The target was telomeric repeat-binding factor 2.

Target sequence: MFFACGCSKEKNELNNNEINKTEIEKTQNISKFPEEIVLVDEDNLQINAISKDFVNNEGQILLKIINKSDEKFTISLDKLYFSEIEKKANLLCEIDSNSTINEYIKIEDIHSLEDLNDKIEGAFILNGNENNQYKFLFKT

Starting antibody Fv, numbered sequentially along each chain: VH: QVQLQQSGAELVRPGTSVKVSCKASGYTFTDYQIEWIKQRPGQGLEWIGVINPDNGIANYNEKFRVKATLTADKSSSTAYMQLSSLTSDDSAVYFCARGDYGYWGQGTLVTVSA VL: DIVMTQAAPSVPVTPGESVSISCRSSKSFEGSDALHYLFWFLQRPGQSPQVLIYRVSYRASGVPDRFSGSGSGTAFTLRISRVEAEDVGVYYCMQELRFPYTFGSGTRLEIK

Modelled complex:
Amino acid sequence: MFFACGCSKEKNELNNNEINKTEIEKTQNISKFPEEIVLVDEDNLQINAISKDFVNNEGQILLKIINKSDEKFTISLDKLYFSEIEKKANLLCEIDSNSTINEYIKIEDIHSLEDLNDKIEGAFILNGNENNQYKFLFKT
Amino acid sequence: QVQLQQSGAELVRPGTSVKVSCKASGYTFTDYQIEWIKQRPGQGLEWIGVINPDNGIANYNEKFRVKATLTADKSSSTAYMQLSSLTSDDSAVYFCARGDYGYWGQGTLVTVSA
Amino acid sequence: DIVMTQAAPSVPVTPGESVSISCRSSKSFEGSDALHYLFWFLQRPGQSPQVLIYRVSYRASGVPDRFSGSGSGTAFTLRISRVEAEDVGVYYCMQELRFPYTFGSGTRLEIK
């Protein structure tokens, strides 16, 4: 049971003070990490976790992904752990050469934002053309 | 009870193809990757590749990239490995394993004989 | 490719003894804080492999506590205390740090 990664970019509008209070209450589990969490920092690839969210009974971690290479990749997730507890998690997205995107990891069996702490470990899988494939492990 | 049941032994001619199946039961098939491992008679273990049944993405040992094709069918909870252009070097037992390696198929013997 | 080296092709043992099986990787597991996706398997004659240890030191379900794993960097050890007759077989280490995943050549445990 995997969900395709949904991507949303946070935009700060100068006039957004009138945000619908009902929508705010539905999403008030949204939180930023105190600092961006560096998951991958390689010559051609950077992936940071920038916020956590609890939306529609689903945990979400917003990633900023920077592809500095000349190759387009499909990005997926191997395993994901919070405080050594494995969580079912989904990520499937594409990133063009020399580009930056924001994408969500969608995480099952999250009951509160406390389950999405900053002790994160796992691996990203990148697939390019033919057999151009990489695995990037992370542990914070 | 988790089980990976592989298809039976194959006796095939060089230059042909064979498709080995690995049927999963007792767990949610799309929650785990399926690994494929080769073992020649009296030899060690060699990783062929892995498939994620949920998104269909496979990753291969470059040594097997042309030889092997990994697929998965969600509706039947079955993973497949097709070996193409068979030679005697492909004669081996082939295992599937769940991505945590806690459960393995029983192995499928493939014999390539002229 | 990361090469996993098991220097001893076989280890004879008397039942009740303790034994250690070594595995070295050609690449350091990216520092002490990196994930150590290092596995140990046992393959008994005529059987499929079975996992004993995952992530260097975690015992798989149903594996007796006389099996333990340790190590970091490039050097890893499987220790078997109080060896029993059913422990006979070939022991493999394996890494899942980077593609392709690779096994050691195996170490046969034999009762002398």
């Amino acid at each position: 049971m995997f969900f395709a990664c949904g991507c949303s970019k946070e935009k700060n509008e100068l006039n957004n003070n009138e945000i619908n209070k009902t929508e705010i209450e539905k999403t008030q589990n949204i939180s930023k990490f105190p600092e961006e969490i560096v998951l991958v920092d390689e010559d051609n690839l950077q992936i940071n976790a920038i916020s956590k969210d609890f939306v529609n009974n689903e945990g979400q971690i917003l990633l900023k992904i920077i592809n500095k290479s000349d190759e387009k990749f499909t990005i997926s997730l191997d395993k994901l752990y919070f405080s050594e507890i494995e969580k079912k998690a989904n990520l499937l997205c594409e990133i063009d050469s020399n580009s930056t995107i924001n994408e969500y990891i969608k995480i099952e069996d999250i009951h509160s934002l406390e389950d999405l702490n900053d002790k994160i470990e796992g691996a990203f899988i990148l697939n390019g053309n033919e057999n151009n494939q990489y695995k990037f492990l992370f542990k914070t | 009870q988790v089980q990976l049941q592989q298809s039976g032994a194959e006796l095939v001619r060089p230059g042909t193809s064979v498709k080995v199946s690995c049927k999963a039961s007792g767990y949610t098939f799309t929650d785990y990757q399926i690994e494929w491992i080769k073992q020649r008679p009296g030899q060690g273990l060699e990783w062929i590749g892995v498939i994620n049944p949920d998104n269909g993405i496979a990753n291969y040992n470059e040594k097997f990239r042309v030889k092997a094709t990994l697929t998965a069918d969600k509706s039947s909870s079955t993973a497949y490995m097709q070996l193409s252009s068979l030679t005697s070097d492909d004669s081996a037992v082939y295992f599937c394993a769940r991505g945590d390696y806690g459960y393995w198929g029983q192995g499928t013997l493939v014999t390539v004989s002229a | 490719d990361i090469v996993m080296t098991q220097a001893a092709p076989s280890v004879p043992v008397t039942p009740g003894e303790s034994v250690s099986i070594s595995c070295r990787s050609s690449k350091s597991f990216e520092g002490s804080d990196a994930l150590h996706y290092l596995f140990w398997f046992l393959q008994r004659p005529g059987q499929s492999p079975q996992v004993l240890i995952y992530r260097v030191s975690y015992r798989a379900s149903g594996v007796p506590d006389r099996f333990s794993g340790s190590g970091s960097g490039t050097a890893f050890t499987l220790r078997i205390s109080r060896v029993e007759a059913e422990d006979v077989g070939v022991y493999y280490c394996m890494q899942e740090l980077r593609f392709p995943y690779t096994f050691g050549s195996g170490t046969r445990l034999e009762i002398k």

All structures and binding effects described here were predicted by computation, and none was measured.

Step 1 made heavy-chain T30→V and D31→S with light-chain L97→I. In CDR-H1, T30 had grazed target M1, and D31 had lain against target K88 in a salt bridge. In CDR-L3, L97 had rested on target L137. When these edits were evaluated, the result was a predicted looser binder than the starting design.

Heavy-chain V30 found no lasting contact and S31 only brushed target K88, while light-chain I97 still met target L137. A neutral serine could not replace the charge pair, which was a plausible cost, although the edits were not separated. The starting sequence remained the working design.

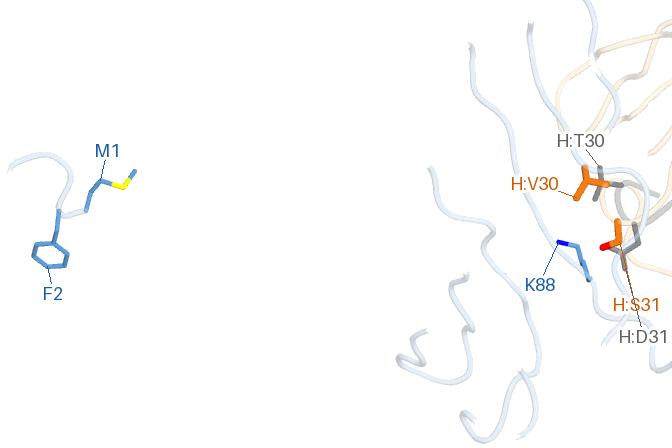
Heavy-chain D31→S and T30→V near target M1, F2 and K88, with old side chains in gray, new ones in orange and target residues in blue. The close-ups each come from a single predicted structure, whose polar contacts are dashed; the discussion ignores those that don't recur across predictions.

Step 2 paired heavy-chain A58→T with light-chain L35→I. A58, in CDR-H2, had lightly touched target N127 and Q133, and L35, in CDR-L1, had leaned on target L137. Incorporating the pair was predicted to reduce affinity sharply.

The variant could not be placed reliably on the target, so its contacts were unknown. Both new side chains branched close to the backbone and may have strained their loops. Neither was kept.

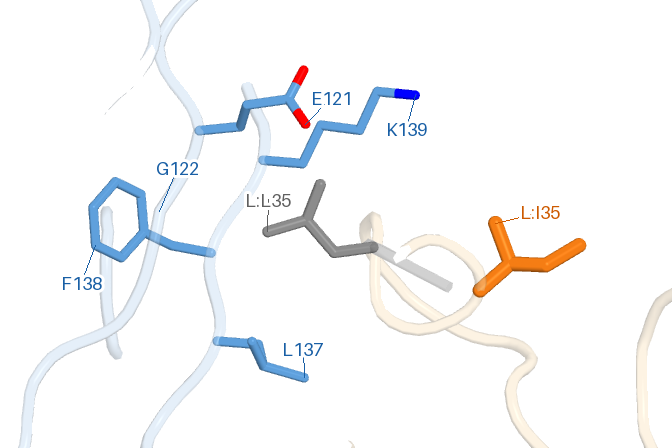
Light-chain L35→I, overlaid on the earlier design's pose, with target E121, G122, L137, F138 and K139.

Step 3 made light-chain L97→V alone, shortening the CDR-L3 side chain that lay against target L137. In the modelled complex, this was an affinity-enhancing edit.

V97 only skimmed target K135 and L137, but the neighboring light-chain E96 no longer sat close to target D78. The smaller residue probably let the loop settle with less repulsion between those acids, outweighing the lost packing. V97 entered the working design.

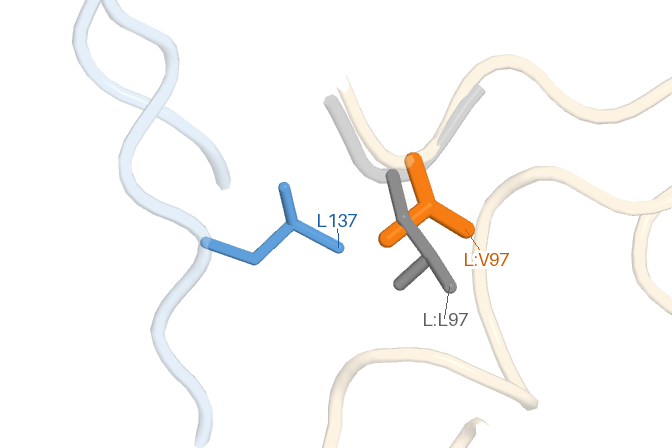
Light-chain L97→V beside target L137.

Step 4 combined light-chain Y37→N and Y101→R. Y37, in CDR-L1, had packed against target K135 and L137, and Y101, in CDR-L3, had hydrogen-bonded to target K135. On evaluation, the variant was a far looser predicted binder than the working design.

No dependable pose emerged. Asparagine offered much less packing surface than a ring, and arginine put a positive charge where a lysine had been the partner, so either could have been responsible. Both tyrosines stayed.

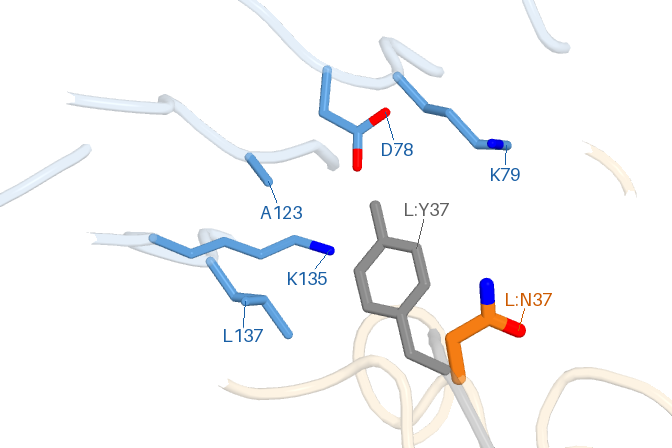
Light-chain Y37→N, superimposed on the earlier design's pose, with target D78, K79, A123, K135 and L137.

Step 5 introduced light-chain S32→N and F99→G. S32, in CDR-L1, had touched target K139, while F99, in CDR-L3, had lain across the target strand residues I125, Q133, Y134 and K135. Incorporating these edits greatly reduced the computed affinity.

The modelled placement was too uncertain to read contacts from. Removing a broadly packed ring and leaving a flexible glycine seemed the likelier cause, though a contribution from light-chain N32 could not be excluded. The working design was unchanged.

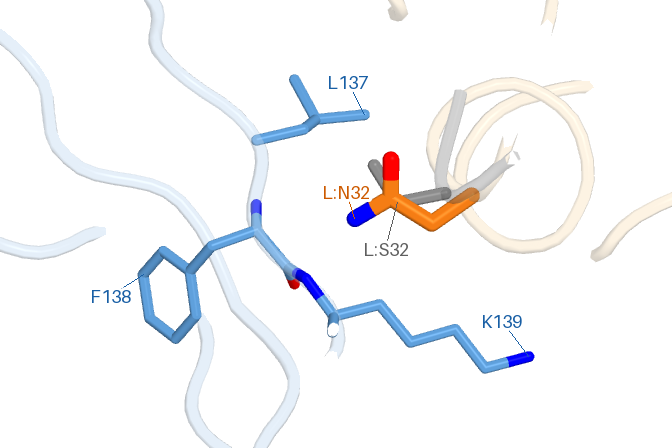
Light-chain S32→N, laid over the earlier design's pose, with target L137, F138 and K139.

Step 6 made heavy-chain N52→Y and light-chain H36→R. N52, in CDR-H2, had made no stable contact, and H36, in CDR-L1, had rested against target E121. For the complex, the pair was predicted to be affinity-enhancing.

Heavy-chain Y52 hydrogen-bonded to target D78 and packed against it and target I125. Light-chain R36 lay along target Y81 and E121, forming a salt bridge with the glutamate. Elsewhere, heavy-chain Q33 gained a hydrogen bond to target D78, and the backbone of heavy-chain T30 gained one to target K88. In exchange, heavy-chain D31 left target K88 and approached the like-charged target E108, and light-chain R55 lost its bridge to target E121.

Longer side chains reaching the target's acids with a donor or a positive charge probably explained the gain, though neither edit could be credited alone. Both were carried forward.

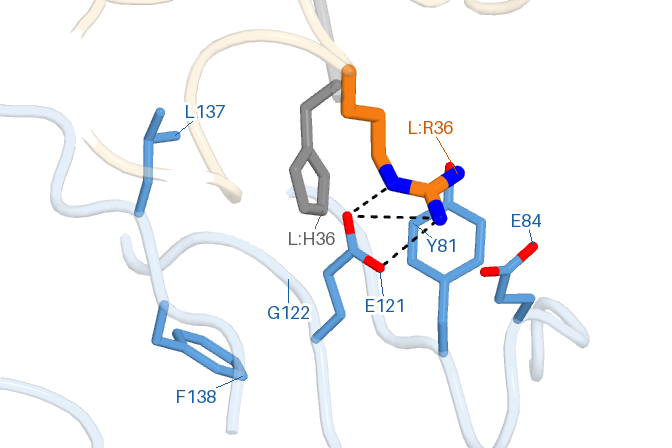
Light-chain H36→R among target Y81, E84, E121 and L137.

Step 7 joined heavy-chain G99→A to light-chain Y37→Q and R55→K. The backbone of G99, in CDR-H3, had hydrogen-bonded to target K79. Y37 had pressed on target L137, and R55, in CDR-L2, had formed a salt bridge with target E84. The evaluated variant was expected to bind more loosely than the working design.

Heavy-chain A99 and light-chain Q37 held no persistent contacts, and light-chain K55 merely grazed target Y81, so retaining the charge had not preserved the bridge. Light-chain R36 also lost its packing against target Y81 and E121. Any of these losses could have mattered, and the edits were dropped.

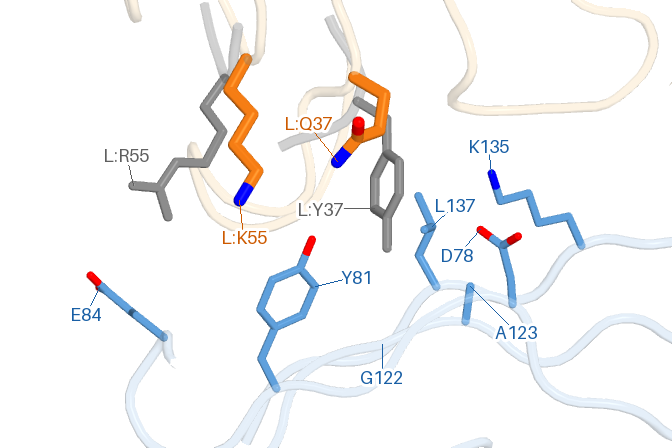
Light-chain Y37→Q and R55→K with target Y81, E84, K135 and L137.

Step 8 tested light-chain D33→Y in CDR-L1, where the aspartate had lain against target K139. Incorporating it left predicted affinity about the same.

Y33 still met target K139 and also reached target L137. The added packing may have been offset by giving up a negative charge near a lysine. The edit was not adopted at this step.

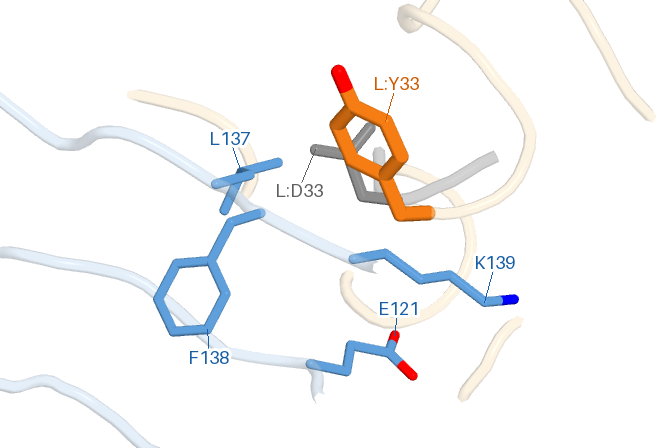
Light-chain D33→Y near target E121, L137, F138 and K139.

Step 9 made heavy-chain D54→Y and light-chain A34→W. D54, in CDR-H2, had held a salt bridge to target K88, and A34, in CDR-L1, had just reached target L137. In the computed complex, the pair was strongly affinity-reducing.

Heavy-chain Y54 settled against target N90, and light-chain W34 against target L137. Heavy-chain D31 moved away from target E108 and regained its bridge to target K88, but heavy-chain T30 lost its backbone bond to that lysine and heavy-chain Y52 its packing on target D78. Losing the D54 charge pair and disturbing its surroundings seemed the likeliest explanation. The pair was set aside.

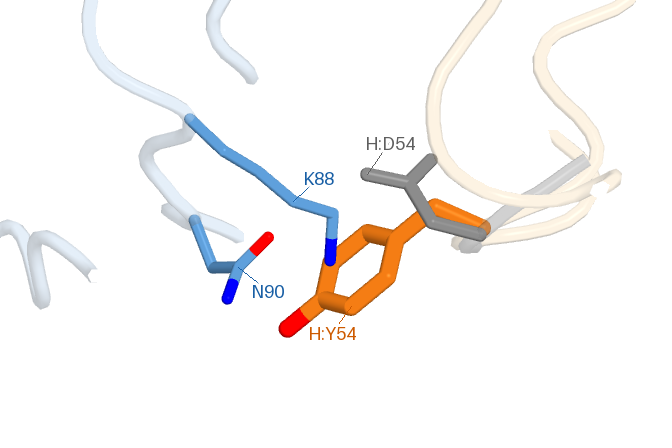
Heavy-chain D54→Y beside target K88 and N90.

Step 10 applied heavy-chain Y52→E and light-chain R36→I. Y52 had hydrogen-bonded to target D78 and packed against it and target I125. R36 had contacted target Y81 and bridged to target E121. Once evaluated, this was a much looser predicted binder than the working design.

Neither replacement kept a steady hold on the target. Heavy-chain T30 and Q33 lost their hydrogen bonds, although heavy-chain D31 again paired with target K88. Glutamate was probably repelled by target D78, while isoleucine lacked the reach and charge to engage target E121. The working design retained Y52 and R36.

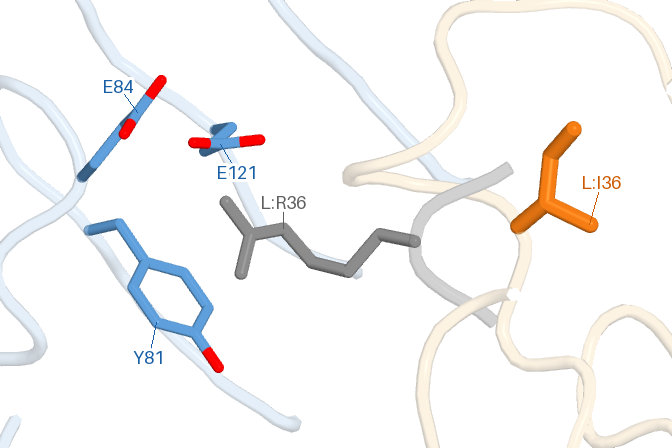
Light-chain R36→I with target Y81, E84 and E121.

Step 11 combined heavy-chain N55→H with light-chain G31→A and D33→Y. N55, in CDR-H2, had brushed target S76, L91 and L92. In CDR-L1, G31 had made no lasting contact and D33 had touched target K139. Incorporating the set was predicted to boost affinity.

Heavy-chain H55 packed against target S76 and L92. Light-chain A31 stayed off the target, while Y33 covered target L137, F138 and K139 and hydrogen-bonded to the L137 backbone. Light-chain R55 engaged target Y81 and E121 as light-chain R36 lost its packing there and neared the like-charged target K139. Heavy-chain Y52 stopped packing on target D78.

Because D33→Y alone had been neutral, the gain probably needed the fuller packing of the histidine, an effect of the alanine on loop shape, or the combination. All three joined the working design.

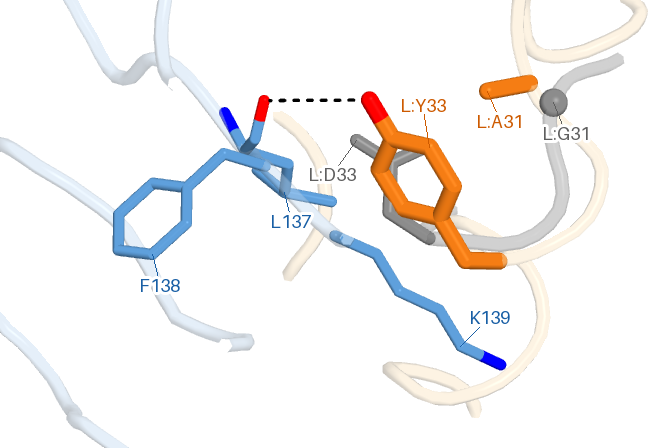
Light-chain D33→Y and G31→A near target L137, F138 and K139.

Step 12 made light-chain Y37→H and F99→Y. Y37 had hydrogen-bonded to the backbone of target G122 and leaned on target L137, and F99 had spanned target I125, Q133, Y134 and K135. For the modelled complex, these edits were heavily affinity-reducing.

H37 kept the contact with target L137 but not the backbone bond, and Y99 retained only target Q133 and K135. Both positions appeared to need more than simply an aromatic ring. Neither edit was retained.

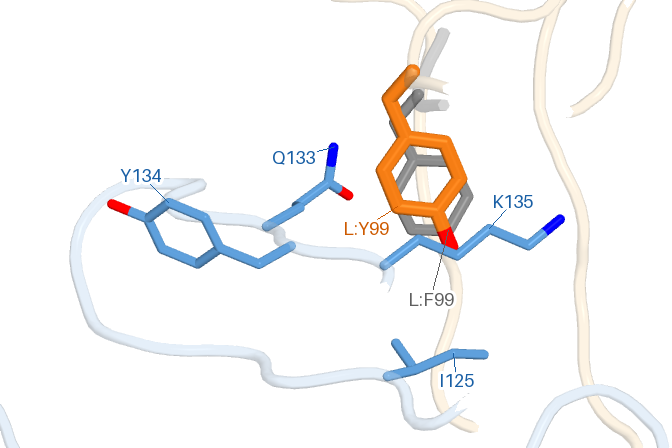
Light-chain F99→Y with target I125, Q133, Y134 and K135.

Step 13 isolated light-chain F99→Y, at the ring that had covered target I125, Q133, Y134 and K135. Evaluated alone, it gave a looser predicted binder than the working design.

Contact with target I125 and Y134 was again lost, suggesting that the added hydroxyl shifted the ring off this largely nonpolar patch. The milder decline than in step 12 implied that light-chain Y37→H had carried a cost there too. F99 stayed.

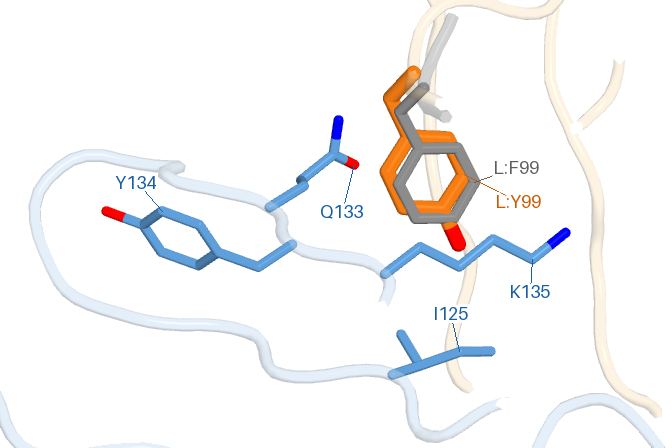
Light-chain F99→Y beside target I125, Q133, Y134 and K135.

Step 14 tried light-chain Y33→F. The tyrosine had packed along target L137, F138 and K139 and hydrogen-bonded to the L137 backbone. Incorporating phenylalanine did not appreciably alter the expected affinity.

F33 kept the packing without the hydrogen bond, and light-chain R36 regained packing against target E121. The hydroxyl therefore seemed dispensable here. The working design kept Y33.

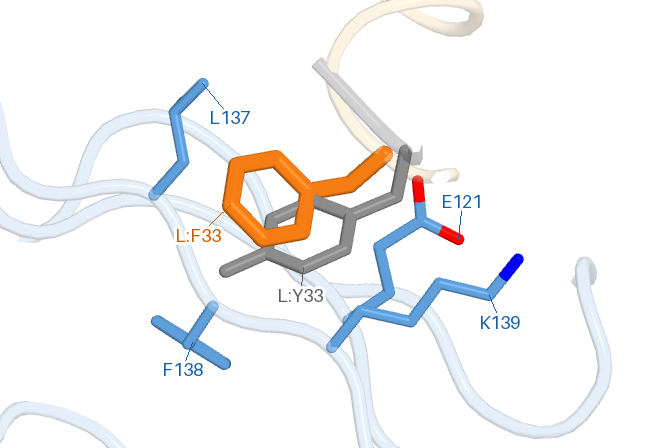
Light-chain Y33→F near target E121, L137, F138 and K139.

Step 15 paired light-chain A34→W with light-chain V56→A. A34 had only grazed target L137, and V56, in CDR-L2, had made no regular contact. In the predicted complex, the pair was affinity-enhancing.

W34 packed against target L137, while A56 remained out of contact. Light-chain R36 moved away from target K139, packed against target Y81 and E121, and hydrogen-bonded to that tyrosine, as light-chain R55 gave up those partners. Better coverage of the leucine and a better-placed arginine were plausible reasons, although the edits were not separated. The result also pointed to heavy-chain D54→Y as the main liability in step 9, allowing for the different background. Both edits were kept.

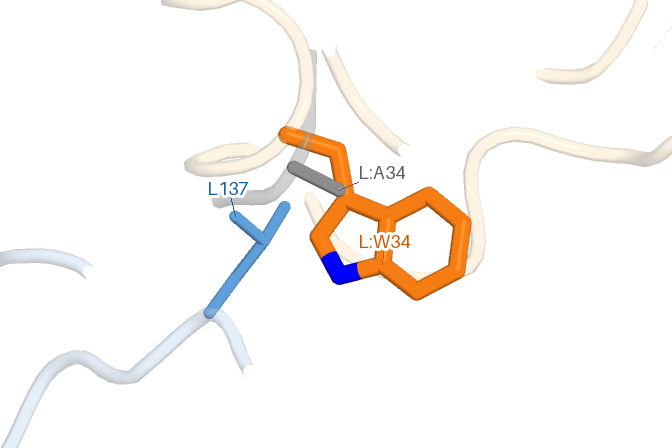
Light-chain A34→W beside target L137.

This working design was the best overall, with a confidently modelled interface and far better predicted binding than the start. It carried heavy-chain N52→Y and N55→H, and light-chain G31→A, D33→Y, A34→W, H36→R, V56→A and L97→V.

Final sequence: VH: QVQLQQSGAELVRPGTSVKVSCKASGYTFTDYQIEWIKQRPGQGLEWIGVIYPDHGIANYNEKFRVKATLTADKSSSTAYMQLSSLTSDDSAVYFCARGDYGYWGQGTLVTVSA VL: DIVMTQAAPSVPVTPGESVSISCRSSKSFEASYWLRYLFWFLQRPGQSPQVLIYRASYRASGVPDRFSGSGSGTAFTLRISRVEAEDVGVYYCMQEVRFPYTFGSGTRLEIK

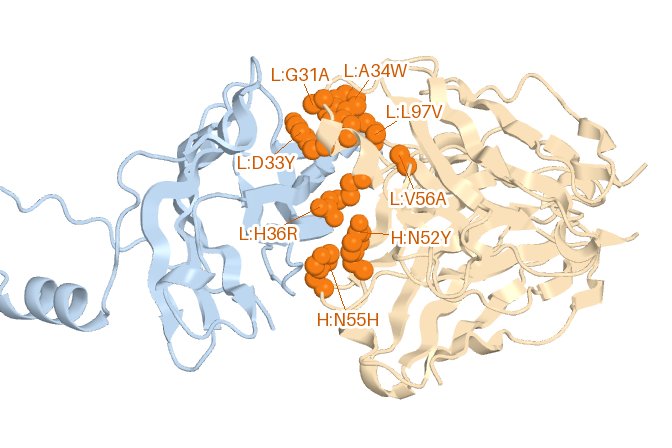
The whole final complex, with the target in pale blue, the binder in pale orange and side chains that differ from the start as orange spheres.

Against this target, the predictions favored nonpolar packing on the strands around target I125 and L137, bordered by matched charges and hydrogen bonds. On the light chain, that meant phenylalanine at 99, a compact valine at 97, and retention of L35, Y37 and Y101 around target K135 and L137. Light-chain position 33 accepted tyrosine or phenylalanine, and tryptophan at 34 was favored in the company of A56. Light-chain arginines at 36 and 55 suited the patch formed by target Y81, E84 and E121. On the heavy chain, the favored set was a hydrogen-bonding tyrosine at 52 for target D78, an aspartate at 54 for target K88, and a histidine at 55 beside target S76, with N59, Y60, E62 and R65 holding the region of target N127, N131 and Q133.

The clearest thing to avoid was a hydroxyl on light-chain F99. On the less direct evidence of combined edits, the predictions also disfavored replacing light-chain Y37, removing the charged partners of target K88, E84 or E121, placing an acid near target D78, and introducing branched side chains at heavy-chain 58 and light-chain 35 in the form of threonine and isoleucine together.